A phenylalanine sits on a loop at one edge of this binding site, next to a stretch of helical surface that mixes greasy and charged side chains. The target is a TerB family tellurite resistance protein from a Bacteroidota bacterium, possibly just one domain of it.

Target sequence: MKDLIQHTGFKPSLAQISSKQAEIGRLLRKIKIKLSDSQFKALDMLLSVWLNFTPANGHLTDEAHYLQVYRLHTSKVQKAIFNLRPSITLSLDIAQANALIEALRDYKLFPSSYELMTINHIIQEIDKQTV

Starting design, a 68-residue minibinder: DEFERIFEELAEELREHRPALAELFARQAREIKESGSPNARRRFRRLLAFFRRVLKYVIEQEEAEEAQ

The predicted pose of the binder on its target:
């Protein structure tokens, strides 16, 4: 009810308001991914390599996506590396989760089996929480 | 020159573990050299520092897997 309804001839139904509130709730939820310290180090390295080689590789990703991954890496991953614990929860909003999974799905050049398992774990957790 | 020789030694070590990644580093180093940029030496130093961090991670990962 705090959302003002304009008098310019449009009055959404209760169903339309309820559907919009449910959509906003989905956009605001946090996706939480539990990682070990070694998985977090792997994630840090995967994103560092991705960020270094994406523009120079000739496989141009759009600049908005690159900046989203850059900000995610800086704010959520590199910041946590300075206070690494045996178990770390990575807390992402929907936009951050989408940016991360897109970068990880394209990352097929250098994974070890451990890095691949870390990638698959993150993708599975995001998929489960964004159904 | 000296940065190129040091880079090639590190690239050979990485190539034994991650040949595709080593080729990406070598390609980027070659692009910096061929750019003719006045910033090429700084870009080489930054690439070399990043390369050392990647190589350290790869060696540590391989040692952890061998311990299993």

All structures and binding effects here are model predictions, and experiments might show something different.

The binder meets the target with its second and third helices and a loop. That loop phenylalanine is the target's F110. Each trial mutates the incumbent, the best binder so far, and is compared with it.

## Trial 1: positions 25 and 65

What do F25→M and E65→K do together? They bring a large predicted loss. In helix 2, methionine still touches the target's F53, as the ring did. In helix 3, E65 only grazes the target's S112 to Y114, and lysine finds no lasting partner. Losing an aromatic pairing could matter, as could reversing the charge, but the two can't be separated.

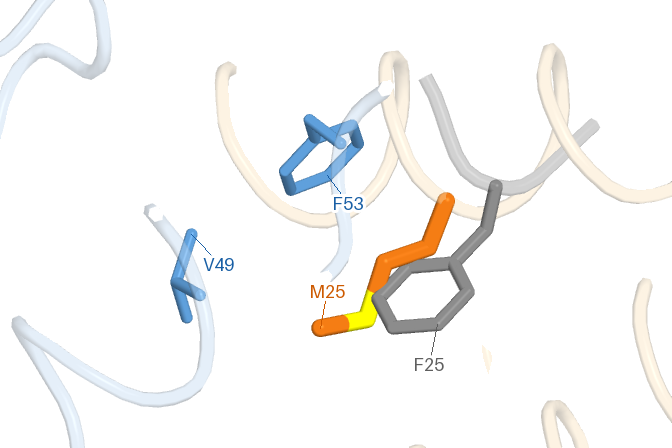
F25→M near V49 and F53, with the old side chain gray, the new one orange and target residues blue. The close-ups each come from a single predicted structure, whose polar contacts are dashed; only those that persist from model to model count as bonds in the text.

## Trial 2: positions 26 and 50

How does the binder fare with A26→V and F50→L? It is predicted to bind much more tightly, and becomes the incumbent. Position 26, in helix 2, has no steady target contact either way. In helix 3, leucine keeps the phenylalanine's contacts with the target's S48 and N52 but lets go of V49. Elsewhere, binder Y57 reaches target K41, while binder L21 eases off target F110. A smaller side chain may let the helix settle better, though this pair alone can't assign credit.

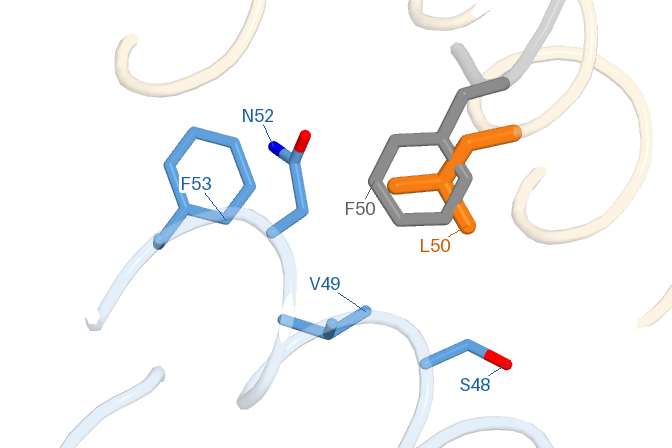
F50→L beside the target's S48, V49, N52 and F53.

## Trial 3: position 20

What comes of A20→L, in helix 2? The result is a predicted loss. Alanine rests against the target's F110, whereas leucine makes no stable contact, and a new hydrogen bond from binder R18 to target S112 doesn't compensate. The spot seems to suit a small side chain.

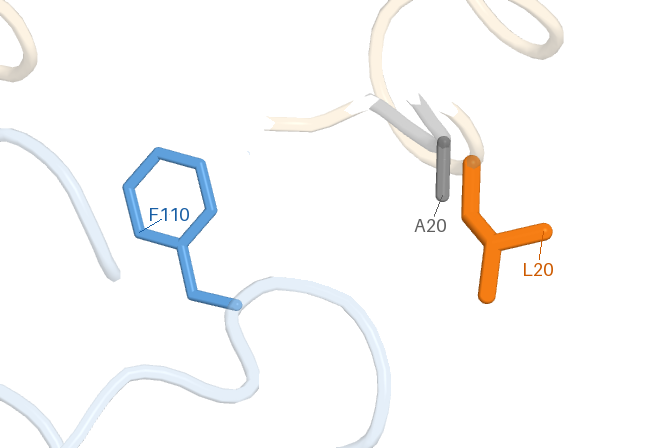
A20→L beside the target's F110.

## Trial 4: position 57

Does removing a hydroxyl with Y57→F matter? Yes: predicted binding is much weaker. This helix 3 tyrosine lies across the target's K41, A42, M45 and E115, and hydrogen-bonds to E115. Phenylalanine keeps most of the packing but loses that bond and the K41 contact, while binder L24 slips off target F110. The hydroxyl probably anchors the ring.

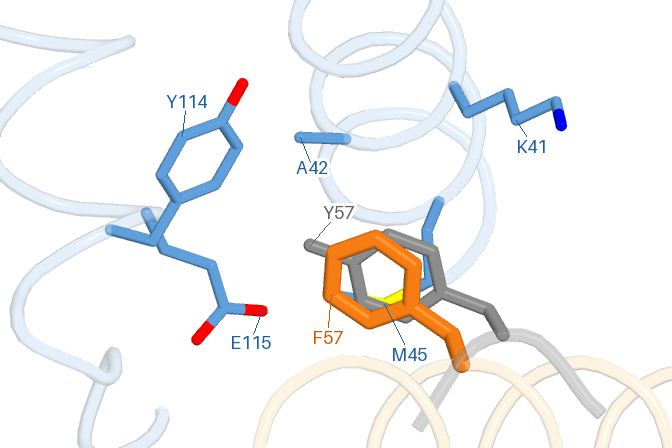
Y57→F among the target's K41, A42, M45, Y114 and E115.

## Trial 5: positions 28 and 53

What happens with Q28→F and R53→Q? The predicted loss is large, and the model cannot place the binder reliably. In the incumbent, Q28 in helix 2 hydrogen-bonds to the target's N52 and touches its F53. Binder R53, in helix 3, forms a salt bridge with target D44 and a hydrogen bond to S48. Phenylalanine lacks a polar group and glutamine lacks a charge, so either could be responsible.

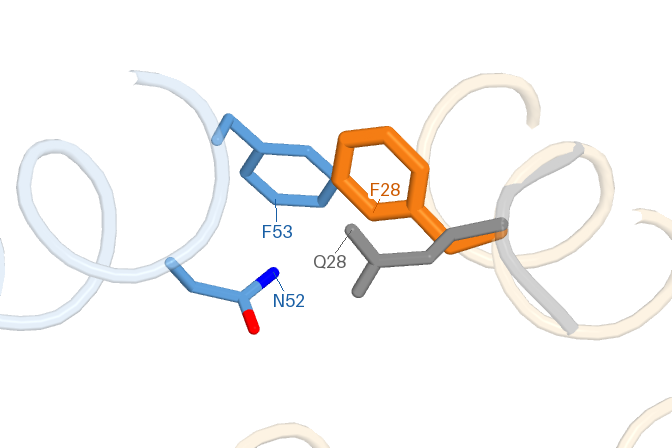
Q28→F near the target's N52 and F53, with the variant laid onto the incumbent's pose.

## Trial 6: position 28

How about Q28→K alone? Predicted binding is essentially unchanged, and the incumbent stays. Lysine gives up the hydrogen bond to the target's N52 but still leans on its F53, and binder L24 picks up target L109. That hydrogen bond therefore looks dispensable.

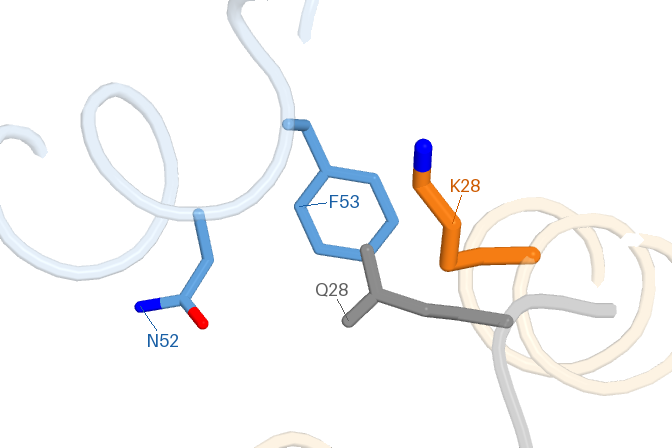
Q28→K beside the target's N52 and F53.

## Trial 7: position 57

What does Y57→K do? It gives a large predicted loss, with no trustworthy binding arrangement. Lysine could in principle pair with the target's E115, but a flexible, charged chain is probably a poor replacement for a ring lying over the target's A42 and M45.

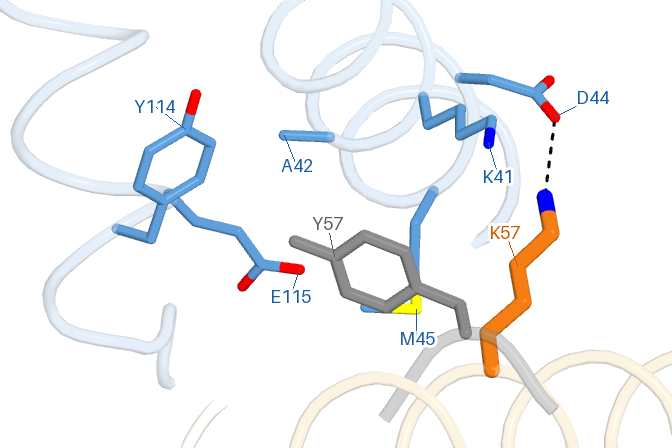
Y57→K with the target's K41, A42, D44, M45, Y114 and E115.

## Trial 8: position 18

What follows from R18→Q, in the binder's loop? The design is predicted to bind more weakly. Arginine forms a salt bridge with the target's E115 and a hydrogen bond to the backbone of F110. Glutamine merely rests against target P111. Binder A20 and L24 also lose F110, though L24 gains target L109. Arginine's reach and charge appear to hold this edge in place.

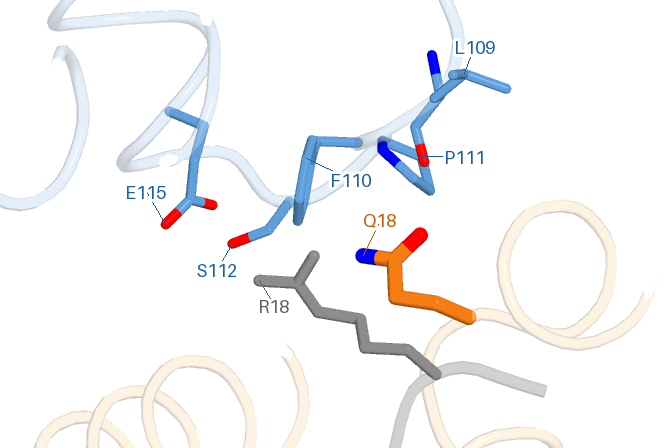
R18→Q by the target's L109 to S112 and E115.

## Trial 9: position 50

What if L50→F restores the original ring? That is a predicted loss. Phenylalanine regains the target's V49, but binder Y57 loses target K41, and binder L24 trades target F110 for L109. Since V26 is still present, this isolates a benefit of leucine, perhaps because the bulkier ring disturbs the fit elsewhere.

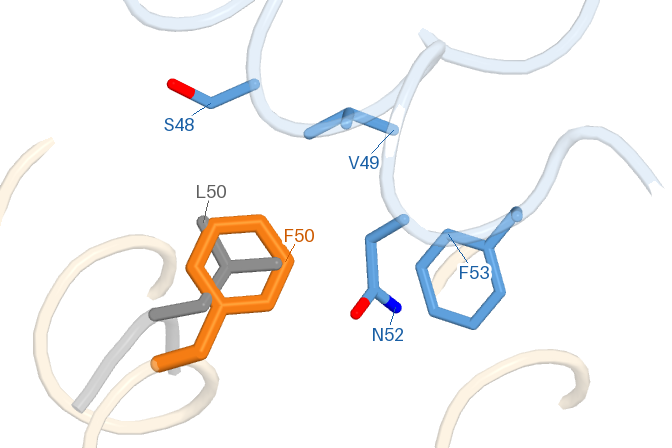
L50→F beside the target's S48, V49, N52 and F53.

## Trial 10: position 61

How does Q61→R, late in helix 3, turn out? It is a predicted gain, and the new incumbent carries R61 alongside V26 and L50. The glutamine's hydrogen bond to the target's S112 gives way to arginine lying against target Y114. A long side chain with a flat, charged tip suits an aromatic ring, which may explain the gain.

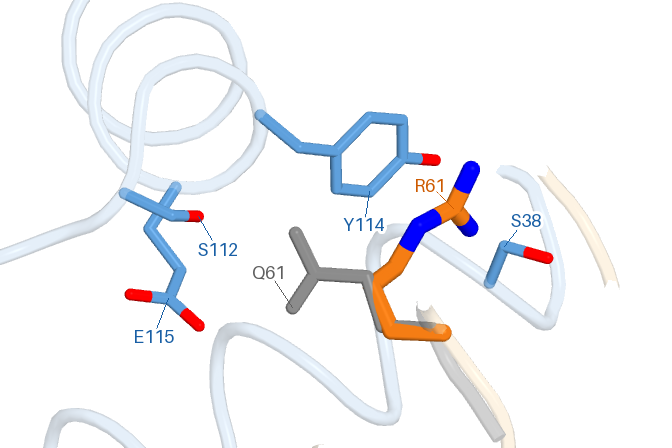
Q61→R near the target's S38, S112, Y114 and E115.

## Trial 11: positions 18 and 61

What is the effect of R18→Y with R61→Y? Predicted binding falls sharply, and the binder's placement becomes uncertain. Tyrosine cannot reproduce R18's salt bridge to the target's E115, and R61's fit against target Y114 is changed at the same time. Trial 8 makes position 18 a suspect without clearing position 61.

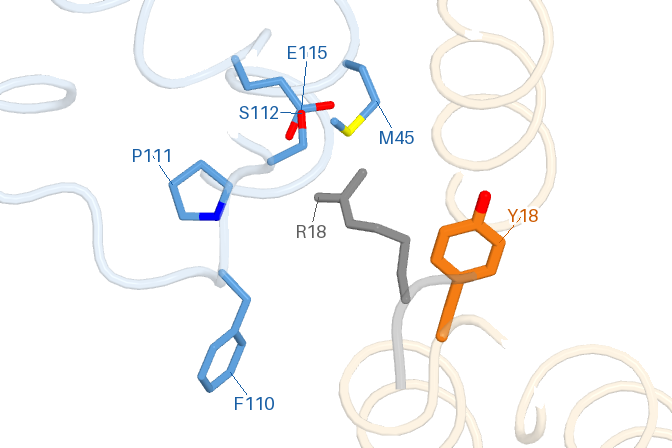
R18→Y near the target's M45, F110 to S112 and E115, with the variant laid onto the incumbent's pose.

## Trial 12: positions 25 and 54

What do the hydroxyls of F25→Y and V54→T change? Predicted binding stays about level, so neither is kept. Tyrosine still meets the target's F53, and threonine, in helix 3, still meets its M45. Binder R18 shifts its hydrogen bond from the target's F110 backbone to S112. Both mutations roughly preserve shape, which may be what these positions need.

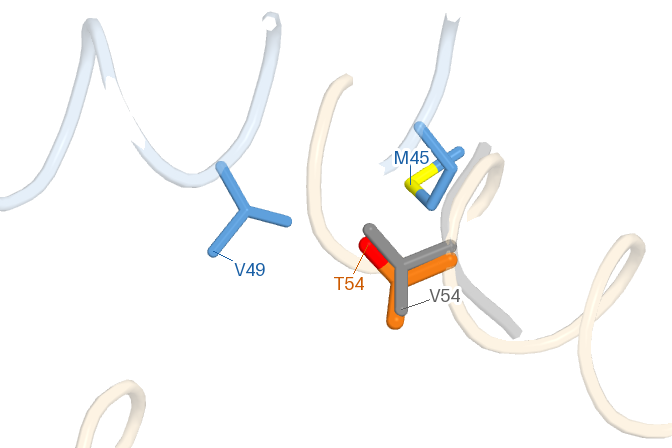
V54→T beside the target's M45 and V49.

## Trial 13: positions 50 and 60

Where does L50→F with E60→M lead? The pair is predicted to bind more weakly. The ring again adds the target's V49, while binder R18, A20 and L24 lose their hold on target F110 and L21 moves onto it. In helix 3, E60 only brushes target K41, and methionine has no steady partner. The loss matches trial 9, leaving methionine's role unclear.

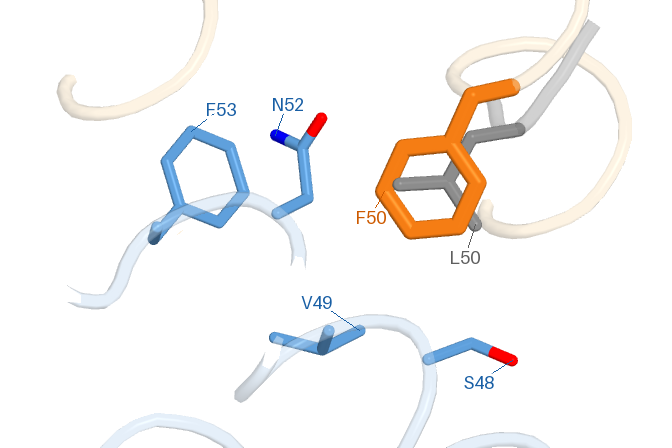
L50→F, from the pair with E60→M, by the target's S48, V49, N52 and F53.

## Trial 14: positions 47 and 57

What about L47→A and Y57→P, both in helix 3? They produce a large predicted loss. Leucine's faint contact with the target's N52 disappears, and proline keeps none of the tyrosine's interactions. The binder shifts, with L50 reaching target V49 and R61 leaving target Y114. Proline is the likelier cause, since it removes the ring and tends to disrupt helices.

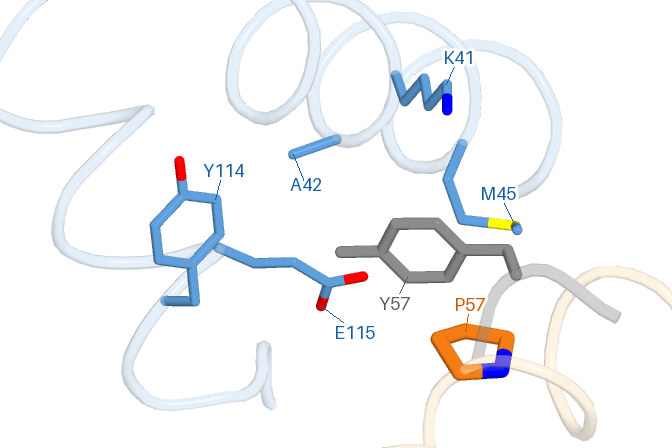
Y57→P with the target's K41, A42, M45, Y114 and E115.

## Trial 15: positions 21 and 50

How do L21→V and L50→F combine? The design is predicted to bind far more weakly. In helix 2, L21 skims the target's V49, L109 and F110, and valine no longer reaches V49. F50 does touch it, while binder R18 swaps its bond to the target's F110 backbone for one to S112. The loss exceeds that of L50→F alone on an earlier incumbent, so valine may add a cost that these small contact changes don't explain.

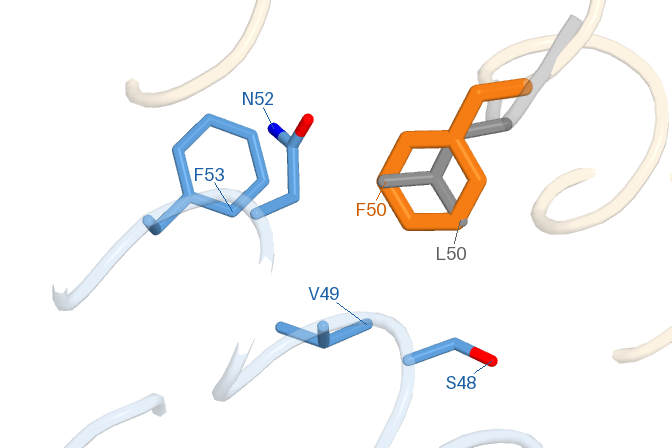
L50→F, from the pair with L21→V, by the target's S48, V49, N52 and F53.

## Trial 16: positions 57 and 61

What results from Y57→M and R61→Q? The predicted loss is large. Methionine retains only the target's M45. Glutamine leaves target Y114 and hydrogen-bonds to E115, while binder R18 loses its bond to the target's F110 backbone. Engaging E115 from position 61 apparently cannot make up for the missing tyrosine and arginine.

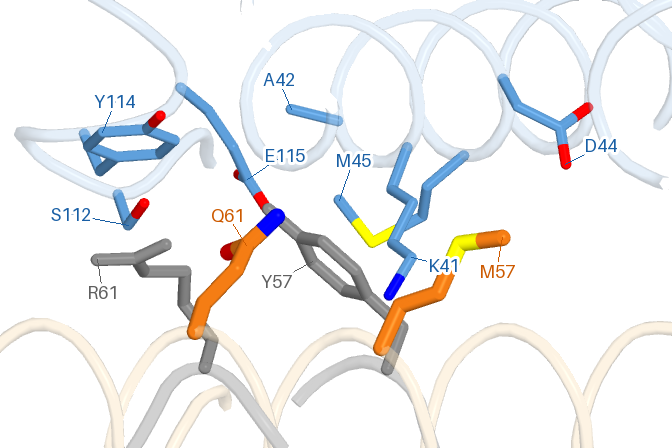
Y57→M and R61→Q with the target's K41, A42, D44, M45, S112, Y114 and E115.

## Trial 17: positions 18 and 57

What do threonines do in R18→T and Y57→T? Predicted binding is much weaker. Neither short side chain holds a target contact, so the salt bridge and hydrogen bond to the target's E115 both vanish. The binder moves, A20 leaves target F110, and R53 loses its hydrogen bond to target S48. Earlier single mutations suggest both positions contribute.

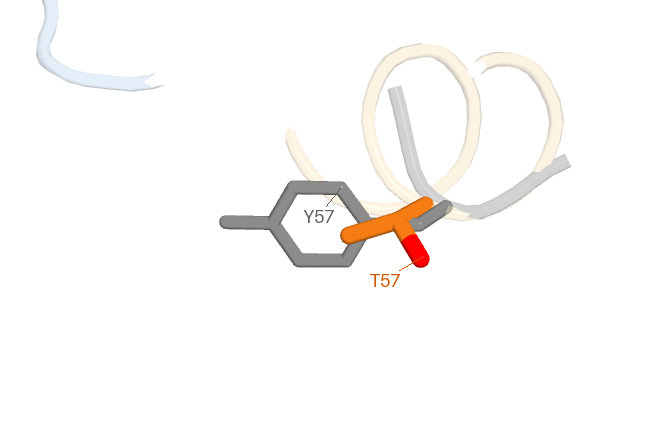
Y57→T with the old binder laid onto the new pose, and no target residue near enough to draw.

## What this target wants

The best design comes from trial 10 and carries A26→V, F50→L and Q61→R. It is predicted to bind much more tightly than the start, with a confidently modelled interface.

Final sequence: DEFERIFEELAEELREHRPALAELFVRQAREIKESGSPNARRRFRRLLALFRRVLKYVIEREEAEEAQ

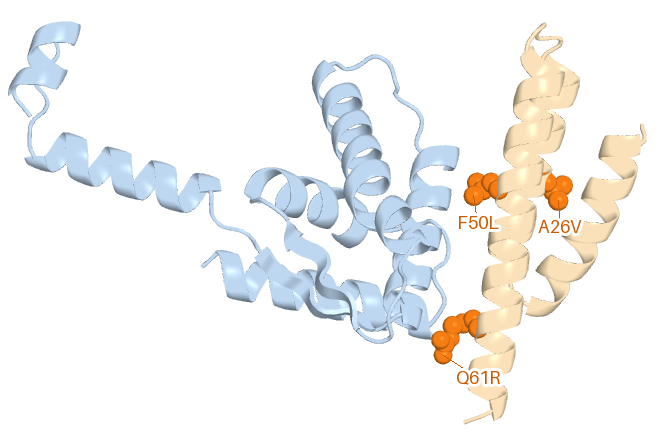
The final complex, with the target pale blue, the binder pale orange and side chains that differ from the start as orange spheres.

The predictions favor engaging the target's E115 with both an arginine at binder position 18 and a tyrosine at 57, whose ring also covers the target's A42 and M45. They prefer leucine to phenylalanine at 50, against the target's S48 and N52, and arginine to glutamine at 61, against its Y114.

Along helix 2, the favored design puts a small alanine at 20 against the target's F110, with L24 and an aromatic residue at 25 against its F53. Binder R53 pairs with target D44, though it is never tested alone. There appears to be room for lysine at 28, and for tyrosine at 25 together with threonine at 54.

The predictions argue against replacing Y57, even with phenylalanine, removing the charge and reach of R18, or enlarging positions 20 and 50.